# Reading an antibody interface with AGD1, variant by variant

The target, from Arabidopsis thaliana ADP-ribosylation factor GTPase-activating protein AGD1: MHFAKLDDSPMFRQQMQSMEESAELLRLRCLRFYKGCRKYTEGLGEGYDADIGFVNALESFGGGHNDPVCVAFGGPVMTKFTIALREIGTYKEVLRSQVEHMLSDRLLQFVNGDVHEVKEARKRFDKATITYDQAREKYLSLRKSTRLDVAATIEEDLHSARTTFEQARFHLVSALSNAESKKRFEFLEAVSGTMDAHLRFFKQGYELLHQMEPFINQVLAYAHQ

The starting antibody Fv: VH: EVQLQESGPGLVKPSETLSLTCTVSGGSISDYHIYWIRQPPGKGLEWMGTIYESGQTNYNTAVQSRVTISVDTSKNQFSLKLSSVTAADTAVYYCARHETTSSGAFDIWGQGTMVTVSS VL: DIVMTQTPLSLSVTPGQPASISCRSSQSLLYSSGKTYLEWYLQKPGQSPQLLIYKVSNRFSGVPDRFSGSGSGTDFTLKISRVEAEDVGVYYCMQYIELPVTFGQGTKLEIK

Predicted complex (target, then binder):
């Protein structure tokens, strides 16, 4: 992406402002998306805690007591079931972590990092613009009668202010280009990774339970006896 | 030498969407901005919107709810879509280059394409 | 929005005589860089607008030297030192210091 050879002009500044407005609108959408992701991952974490609690309760019922019902629940049948339930909980925690790192953290970086840098670069650009305008005003007010040492200082100050202005303009352009690049490449990758994480979660869960299907059928057949 | 060429349907029915393209030849679109400007028959010139090489746009507030300008860099083409057209949208539509590296002028205009909105 | 007002709206000139077209903006077209963002165009019959003058007084490449632009702030003038038959058409001024870019109403030049 090229900013029209980076020359300062009224229409170049309109372009910068348009890009800044676009970045801010996207920041607001990303912030809302981040909040939804955080609520989702919190729910997965709570679900994991509930899974572990359920398994612990089932294991406690089946152990350490001589009642025939409790002995039956402490046998190999229930141990196999509680092991499977713990593994499913582990898959859920992996999914929670993947969603957090692949998507939630990247959304937050865009909001608090990349767009924040655009705002800071804009502030520095505005300040440098004011300084440059003031130095230019002093230079334009020079007269032929002005002392040579005073004129030389004003010319040096103008040159320094121009250099700072162009550096600040370049930094703002760079911050805007970075934010634009991030929205085109990183977000698609993050969402695709999140979709893949969900696919793997359900696939692992299905495969685990599918391997248990003959065992489940045996237990059901025995209970009907 | 850079040239701009507008193309479009010529006739569009009221309430439909007008769709135009501006094809750039003889140069790269990375060095300038494209402005869409229209001229109703026998009348003056009205700016509709601008697209930058970045894909960002600015629209005239008079039409901003109905206009979309886009770019296809692989085809060196810019597009204008104007929805919900009425007879008032009958005009010659131009694309023009804002040259940004030397003169800073609107130095190249396409020949224009006439669009009539009629039932 | 910046309103651009042209006078006269119509002008009839004997070949070889001078012509002058005025353009007034509702606010200054002077930018902080010292540049003034005003252009002049000629739209010949049946053609698209053609750039004549950019930034008040700079003739675009290929434009005859009988065309000249002047002015500052809010008041601008296009002058043709000796009108020729090929100069027939509608002349527009345009500002591009802010969006929306805006044009004058046009001045139709005809030959007597």
């Amino acid at each position: 992406m090229h900013f029209a050879k980076l020359d300062d002009s009224p229409m170049f500044r309109q372009q910068m402002q348009s890009m800044e407005e676009s970045a801010e609108l996207l920041r607001l959408r990303c912030l809302r998306f981040y909040k939804g992701c955080r609520k989702y991952t919190e729910g997965l974490g709570e679900g994991y805690d509930a899974d572990i609690g359920f398994v612990n309760a089932l294991e406690s019922f089946g152990g350490g007591h001589n009642d025939p019902v409790c002995v039956a629940f402490g046998g190999p049948v229930m141990t196999k079931f509680t092991i499977a339930l713990r593994e499913i909980g582990t898959y859920k925690e992996v999914l929670r972590s993947q969603v957090e790192h692949m998507l939630s953290d990247r959304l937050l970086q865009f909001v608090n990092g990349d767009v924040h840098e655009v705002k800071e670069a804009r502030k520095r650009f505005d300040k440098a613009t004011i300084t440059y305008d003031q130095a230019r005003e002093k230079y334009l007010s020079l007269r032929k009668s002005t002392r040579l040492d005073v004129a030389a200082t004003i010319e040096e100050d103008l040159h320094s202010a121009r250099t700072t202005f162009e550096q600040a303009r370049f930094h703002l352009v760079s911050a805007l280009s970075n934010a634009e690049s991030k929205k085109r490449f990183e977000f698609l990758e993050a969402v695709s990774g999140t979709m893949d994480a969900h696919l793997r979660f359900f696939k692992q869960g299905y495969e685990l339970l599918h391997q248990m299907e003959p065992f489940i059928n045996q237990v059901l057949a025995y209970a009907h006896q | 030498e850079v040239q701009l060429q507008e193309s479009g349907p010529g006739l569009v029915k009221p309430s439909e969407t007008l769709s135009l393209t501006c094809t750039v030849s003889g140069g790269s679109i990375s060095d300038y901005h494209i402005y869409w400007i229209r001229q109703p028959p026998g009348k003056g010139l009205e700016w509709m919107g601008t697209i930058y090489e970045s894909g960002q746009t600015n629209y005239n507030t008079a039409v901003q709810s109905r206009v979309t300008i886009s770019v296809d860099t692989s085809k060196n083409q810019f597009s204008l879509k104007l929805s919900s057209v009425t007879a008032a949208d009958t005009a010659v539509y131009y694309c023009a280059r804002h040259e940004t590296t030397s003169s800073g002028a609107f130095d190249i205009w396409g020949q224009g394409t006439m669009v009539t909105v009629s039932s | 929005d910046i309103v651009m007002t042209q006078t006269p709206l119509s002008l009839s000139v004997t070949p070889g005589q001078p012509a002058s077209i005025s353009c007034r903006s509702s606010q200054s077209l002077l930018y902080s860089s010292g540049k003034t963002y005003l252009e002049w165009y000629l739209q010949k019959p049946g053609q698209s607008p053609q750039l004549l003058i950019y930034k008040v007084s700079n003739r675009f490449s290929g434009v005859p030297d009988r065309f000249s632009g002047s002015g500052s702030g809010t008041d601008f003038t296009l002058k043709i030192s000796r009108v020729e038959a090929e100069d027939v058409g509608v002349y527009y001024c345009m500002q591009y210091i802010e969006l929306p870019v805006t044009f004058g109403q046009g001045t139709k030049l005809e030959i007597k």

Antibody residues carry H: or L: for the heavy or light chain and are numbered sequentially along each; target residues have no prefix. The site centers on a target helix displaying Pro10, Met11, Arg13, Gln14, Gln15, Ser18 and Met19, plus the N-terminal loop before it.

None of these antibodies has been made or tested; structures and binding effects alike are predictions. Each variant is compared with the parent sequence, the best design so far.

## 1. H:Glu53

Is valine in place of H:Glu53 harmful or helpful?

Prediction: Neither, apparently. In CDR-H2, glutamate hydrogen-bonds to the Phe3 backbone, whereas valine rests against Phe3 and Ala4. Nearby, H:Ser54 gains a hydrogen bond to Gln15 as H:His33 loses one. The trades seem to cancel, and the parent sequence stays.

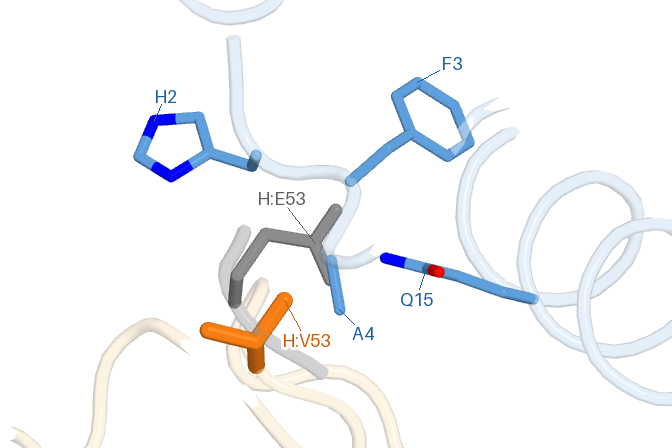
Valine (orange) in place of H:Glu53 (gray), with target residues His2, Phe3, Ala4 and Gln15 in blue. Here and below, any dashes link polar atoms that lie close in one sampled model; a bond that most other predictions lack is treated as absent in the text.

## 2. L:Tyr37

Should threonine in place of L:Tyr37 be considered a gain-of-binding mutation?

Prediction: No, it loses a great deal of binding. This CDR-L1 tyrosine lies against Pro10, and with threonine the antibody cannot be placed reliably. Aromatic rings pair well with proline, and threonine is probably too short to substitute.

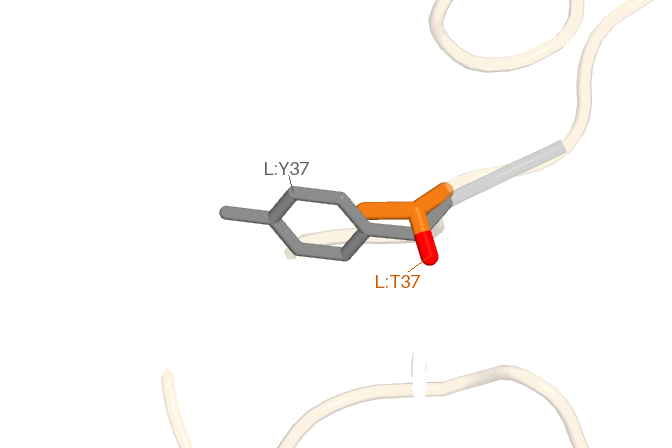
Threonine in place of L:Tyr37, with the parent overlaid on the new pose and no target residue close enough to draw.

## 3. H:Asn58

Does the variant with threonine in place of H:Asn58 lose affinity?

Prediction: Yes, affinity is lost. The CDR-H2 asparagine only grazes Gln14 and Ser18, yet the variant has no well-defined binding position. Such faint contacts do not explain the loss.

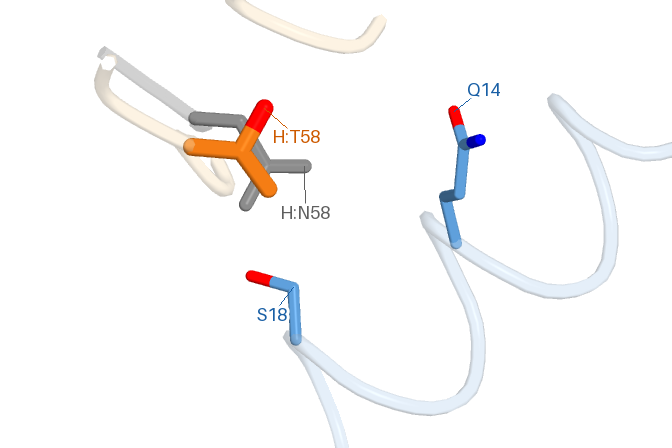
Threonine in place of H:Asn58, with Gln14 and Ser18.

## 4. H:Glu53

Does threonine in place of H:Glu53 gain or lose affinity?

Prediction: It gains affinity. Glutamate's bond to Phe3 gives way to hydrogen bonds with the His2 backbone and Gln15, plus packing against Ala4. H:Ser54 also bonds to His2 and Gln15, while H:His33 lets go of Gln15.

Valine has nearly the same shape and brings no predicted gain, so threonine's hydroxyl is the likely difference. This variant becomes the parent sequence.

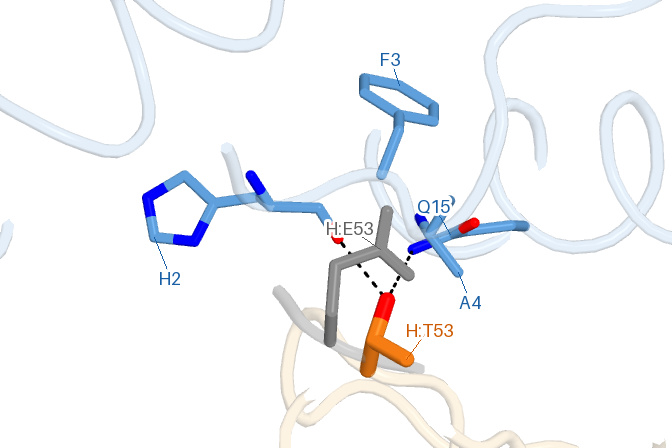
Threonine in place of H:Glu53, with His2, Phe3, Ala4 and Gln15.

## 5. H:His33 and L:Tyr37

Tighter or looser binding with lysine in place of H:His33 and methionine in place of L:Tyr37?

Prediction: Much looser. In the parent sequence, the CDR-H1 histidine brushes Met11 and Gln15, and the tyrosine covers Pro10 and Met11. With flexible chains replacing both rings, no convincing complex emerges. Losing the tyrosine could be enough, given variant 2, but the effects cannot be separated.

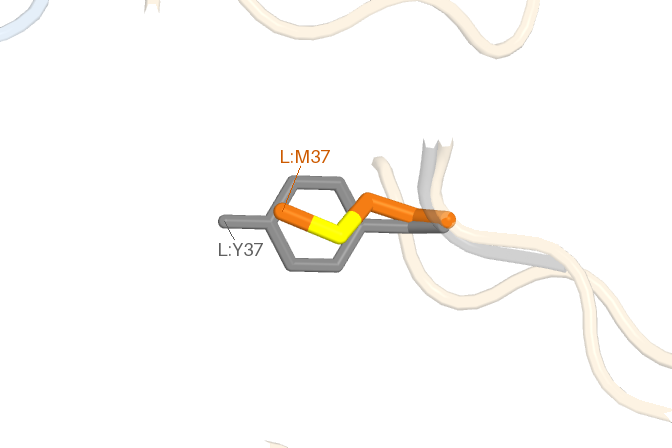
Methionine in place of L:Tyr37, with the parent overlaid on the new pose and no target residue within drawing range.

## 6. L:Ser32 and L:Glu98

Is arginine in place of L:Ser32, with asparagine in place of L:Glu98, affinity-enhancing, affinity-reducing or neutral?

Prediction: Strongly affinity-reducing. The antibody docks differently. The CDR-L1 serine's backbone hydrogen bond to Arg136 is gone, and the new arginine forms a salt bridge with Glu20. In CDR-L3, position 98 trades a glancing contact with Gln14 for one with Pro10. A positive charge near Arg136 may disfavor the original arrangement, though neither mutation is tried alone.

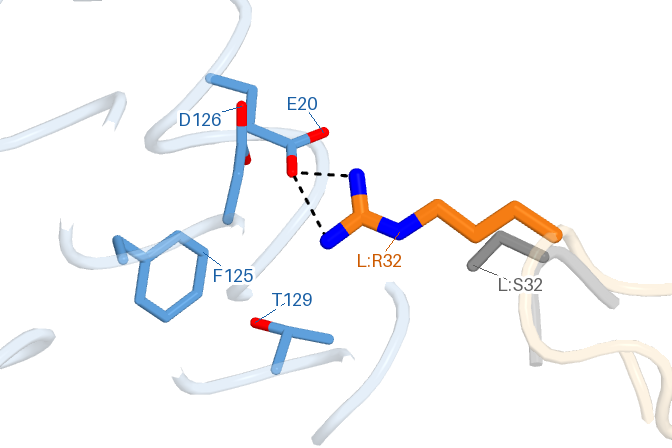
Arginine in place of L:Ser32, with Glu20, Phe125, Asp126 and Thr129, and the parent overlaid on the new pose.

## 7. H:His33, L:Ile97 and L:Leu99

Are valine in place of H:His33, tyrosine in place of L:Ile97 and histidine in place of L:Leu99 together harmful or helpful?

Prediction: Very harmful, apparently. Of the original residues, only L:Leu99 makes firm contact, against Gln14. L:Ile97 skims Pro10 and Gln14, and H:His33 skims Met11 and Gln15. The variant's placement is too uncertain to interpret, although two new rings might crowd CDR-L3.

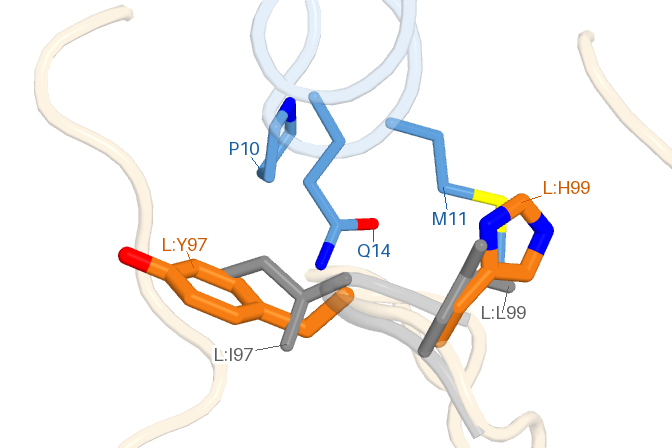
Histidine in place of L:Leu99 and tyrosine in place of L:Ile97, with Pro10, Met11 and Gln14, and the parent overlaid on the new pose.

## 8. H:His33, H:Tyr35 and L:Val101

Do tyrosine in place of H:His33, histidine in place of H:Tyr35 and tyrosine in place of L:Val101 make a gain-of-binding variant?

Prediction: Yes, it gains binding. Three positions with little or no steady contact now all pack around Met11. H:Tyr33 also presses against Gln15 and hydrogen-bonds to it, and L:Tyr101 does the same with Gln14. Some contacts with Lys5 and Asp8 are lost elsewhere.

Tyrosine plausibly suits this mixed surface, offering a ring for methionine and a hydroxyl for glutamine. The credit belongs to the trio, and all three enter the parent sequence.

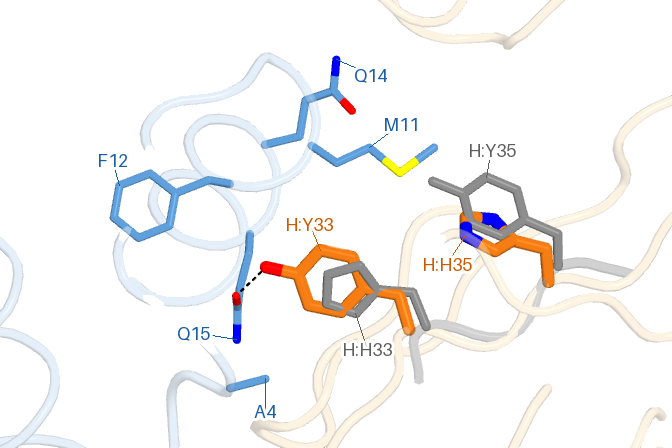
Tyrosine in place of H:His33 and histidine in place of H:Tyr35, with Ala4, Met11, Phe12, Gln14 and Gln15.

## 9. H:Gln56 and H:Thr101

Does the variant with threonine in place of H:Gln56 and aspartate in place of H:Thr101 lose affinity?

Prediction: No, it gains affinity. Threonine gives up glutamine's reach to Ser22 and Glu180, but keeps the packing against Ser18 and Met19 and adds a hydrogen bond to Ser18. In CDR-H3, position 101 shifts from Lys5 to Ser9. Elsewhere, H:Asn58 bonds to the Gln14 backbone, and L:Tyr31 replaces L:Ser32 in bonding to Arg13.

A closer polar fit along the helix may be responsible, but neither mutation is isolated. Both are carried forward.

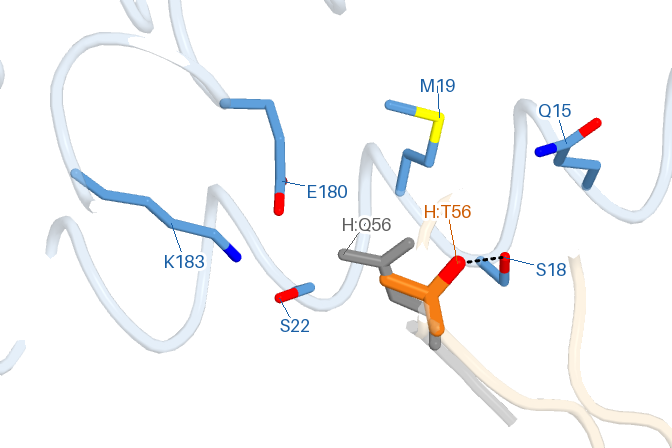
Threonine in place of H:Gln56, with Ser18, Met19, Ser22 and Glu180 among the residues drawn.

## 10. H:Tyr52

Does histidine in place of H:Tyr52 gain or lose affinity?

Prediction: It loses affinity, by a wide margin. The CDR-H2 tyrosine spans Gln14, Gln15 and Ser18, a full helical turn. Histidine leaves the binding mode unresolved, perhaps because its smaller, more polar ring cannot cover that stretch.

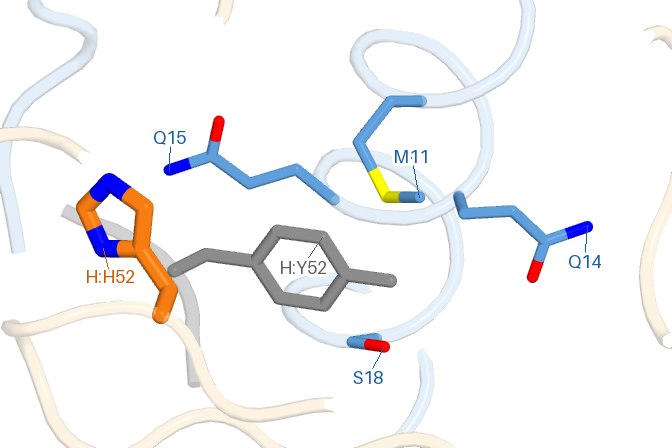
Histidine in place of H:Tyr52, with Met11, Gln14, Gln15 and Ser18.

## 11. H:His98

Tighter or looser binding with isoleucine in place of H:His98?

Prediction: Looser. Either side chain reaches Met11 from CDR-H3, but the neighbors change. Packing is lost between H:Tyr33 and Gln15, H:His35 and Met11, and H:Tyr52 and Gln14. New loop contacts with Ala4 and Lys5, including a salt bridge, seemingly fail to compensate.

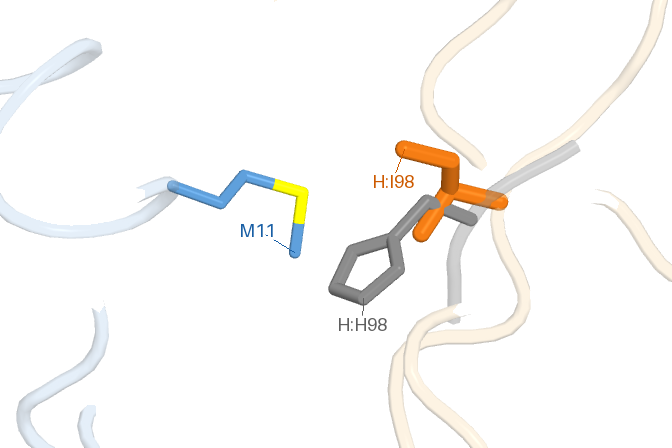
Isoleucine in place of H:His98, with Met11.

## 12. H:Tyr33 and L:Tyr31

Is histidine in place of H:Tyr33, with methionine in place of L:Tyr31, affinity-enhancing, affinity-reducing or neutral?

Prediction: Affinity-reducing. Histidine keeps Met11 but loses both packing and hydrogen bonding with Gln15. Methionine still lies along Ser9, Pro10 and Arg13, and even reaches Asp8, but drops the hydrogen bond to Arg13. The missing tyrosine hydroxyls are a reasonable explanation, with each one's share unknown.

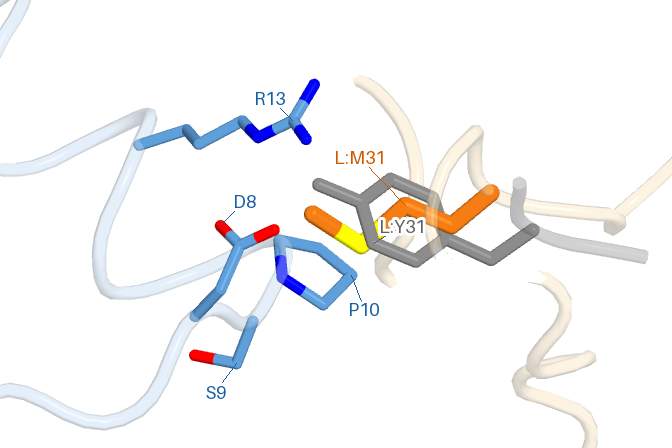
Methionine in place of L:Tyr31, with Asp8, Ser9, Pro10 and Arg13.

## 13. H:His35

Is threonine in place of H:His35 harmful or helpful?

Prediction: Neither, apparently. Threonine gives up histidine's contact with Met11, and H:Tyr33 and L:Tyr101 lose theirs too. However, H:Asp101 picks up Met11 and the H:Ser54 backbone bonds to Arg184, which may balance the loss. Histidine looks dispensable here, though the parent sequence keeps it.

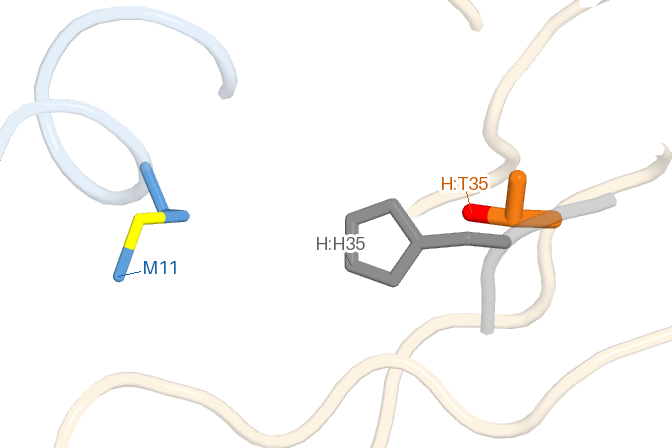
Threonine in place of H:His35, with Met11.

## 14. L:Tyr37

Should glutamate in place of L:Tyr37 be considered a gain-of-binding mutation?

Prediction: No, binding falls sharply. Glutamate still touches Pro10, but a carboxylate is probably a poor partner for that nonpolar ring. Across the interface, H:Thr53 and H:Ser54 lose their hydrogen bonds to Gln15, and H:Asn58 loses its bond to Gln14, despite new contacts elsewhere. As with threonine and methionine, the aromatic face is missing.

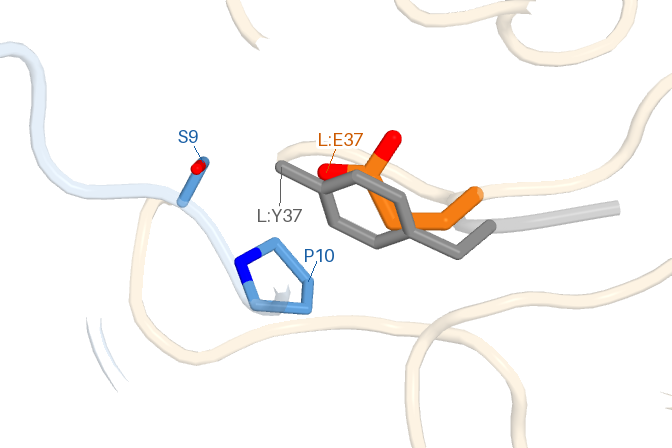
Glutamate in place of L:Tyr37, with Ser9 and Pro10.

## What AGD1 wants from a binder

The best design is variant 9: VH: EVQLQESGPGLVKPSETLSLTCTVSGGSISDYYIHWIRQPPGKGLEWMGTIYTSGTTNYNTAVQSRVTISVDTSKNQFSLKLSSVTAADTAVYYCARHETDSSGAFDIWGQGTMVTVSS VL: DIVMTQTPLSLSVTPGQPASISCRSSQSLLYSSGKTYLEWYLQKPGQSPQLLIYKVSNRFSGVPDRFSGSGSGTDFTLKISRVEAEDVGVYYCMQYIELPYTFGQGTKLEIK

It carries H:Tyr33, H:His35, H:Thr53, H:Thr56, H:Asp101 and L:Tyr101. It is predicted to bind far better than the start, with moderate confidence in the modelled interface.

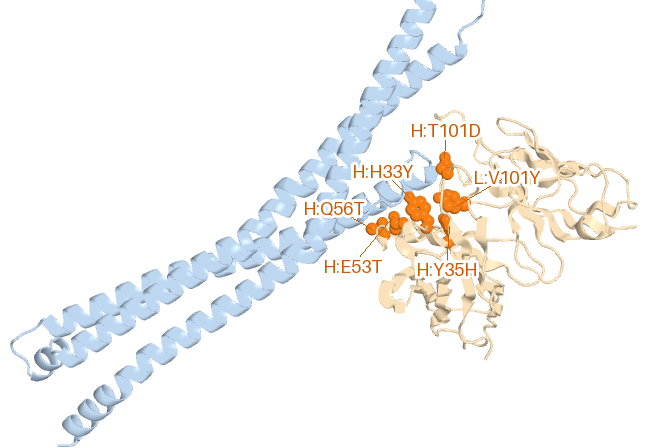
The whole final complex, with the target pale blue, the antibody pale orange and side chains that differ from the start as orange spheres.

The predictions favor tyrosines along the helix. The clearest cases are L:Tyr37 on Pro10 and H:Tyr52 across Gln14, Gln15 and Ser18. Combined mutations also support H:Tyr33, L:Tyr101 and L:Tyr31, which pair packing with hydrogen bonds to Gln15, Gln14 and Arg13, respectively.

Around those rings, they favor short polar side chains: threonine at H:53 to link the target's loop backbone with Gln15, asparagine at H:58, and H:Thr56 together with H:Asp101. Beside Met11, histidine is preferred to isoleucine at H:98, while H:35 accepts histidine or threonine.

They argue against replacing the key tyrosines with smaller or charged residues, and against the combinations that put arginine at L:32 or rings at L:97 and L:99. A new salt bridge is not expected to pay for disturbed packing on the helix.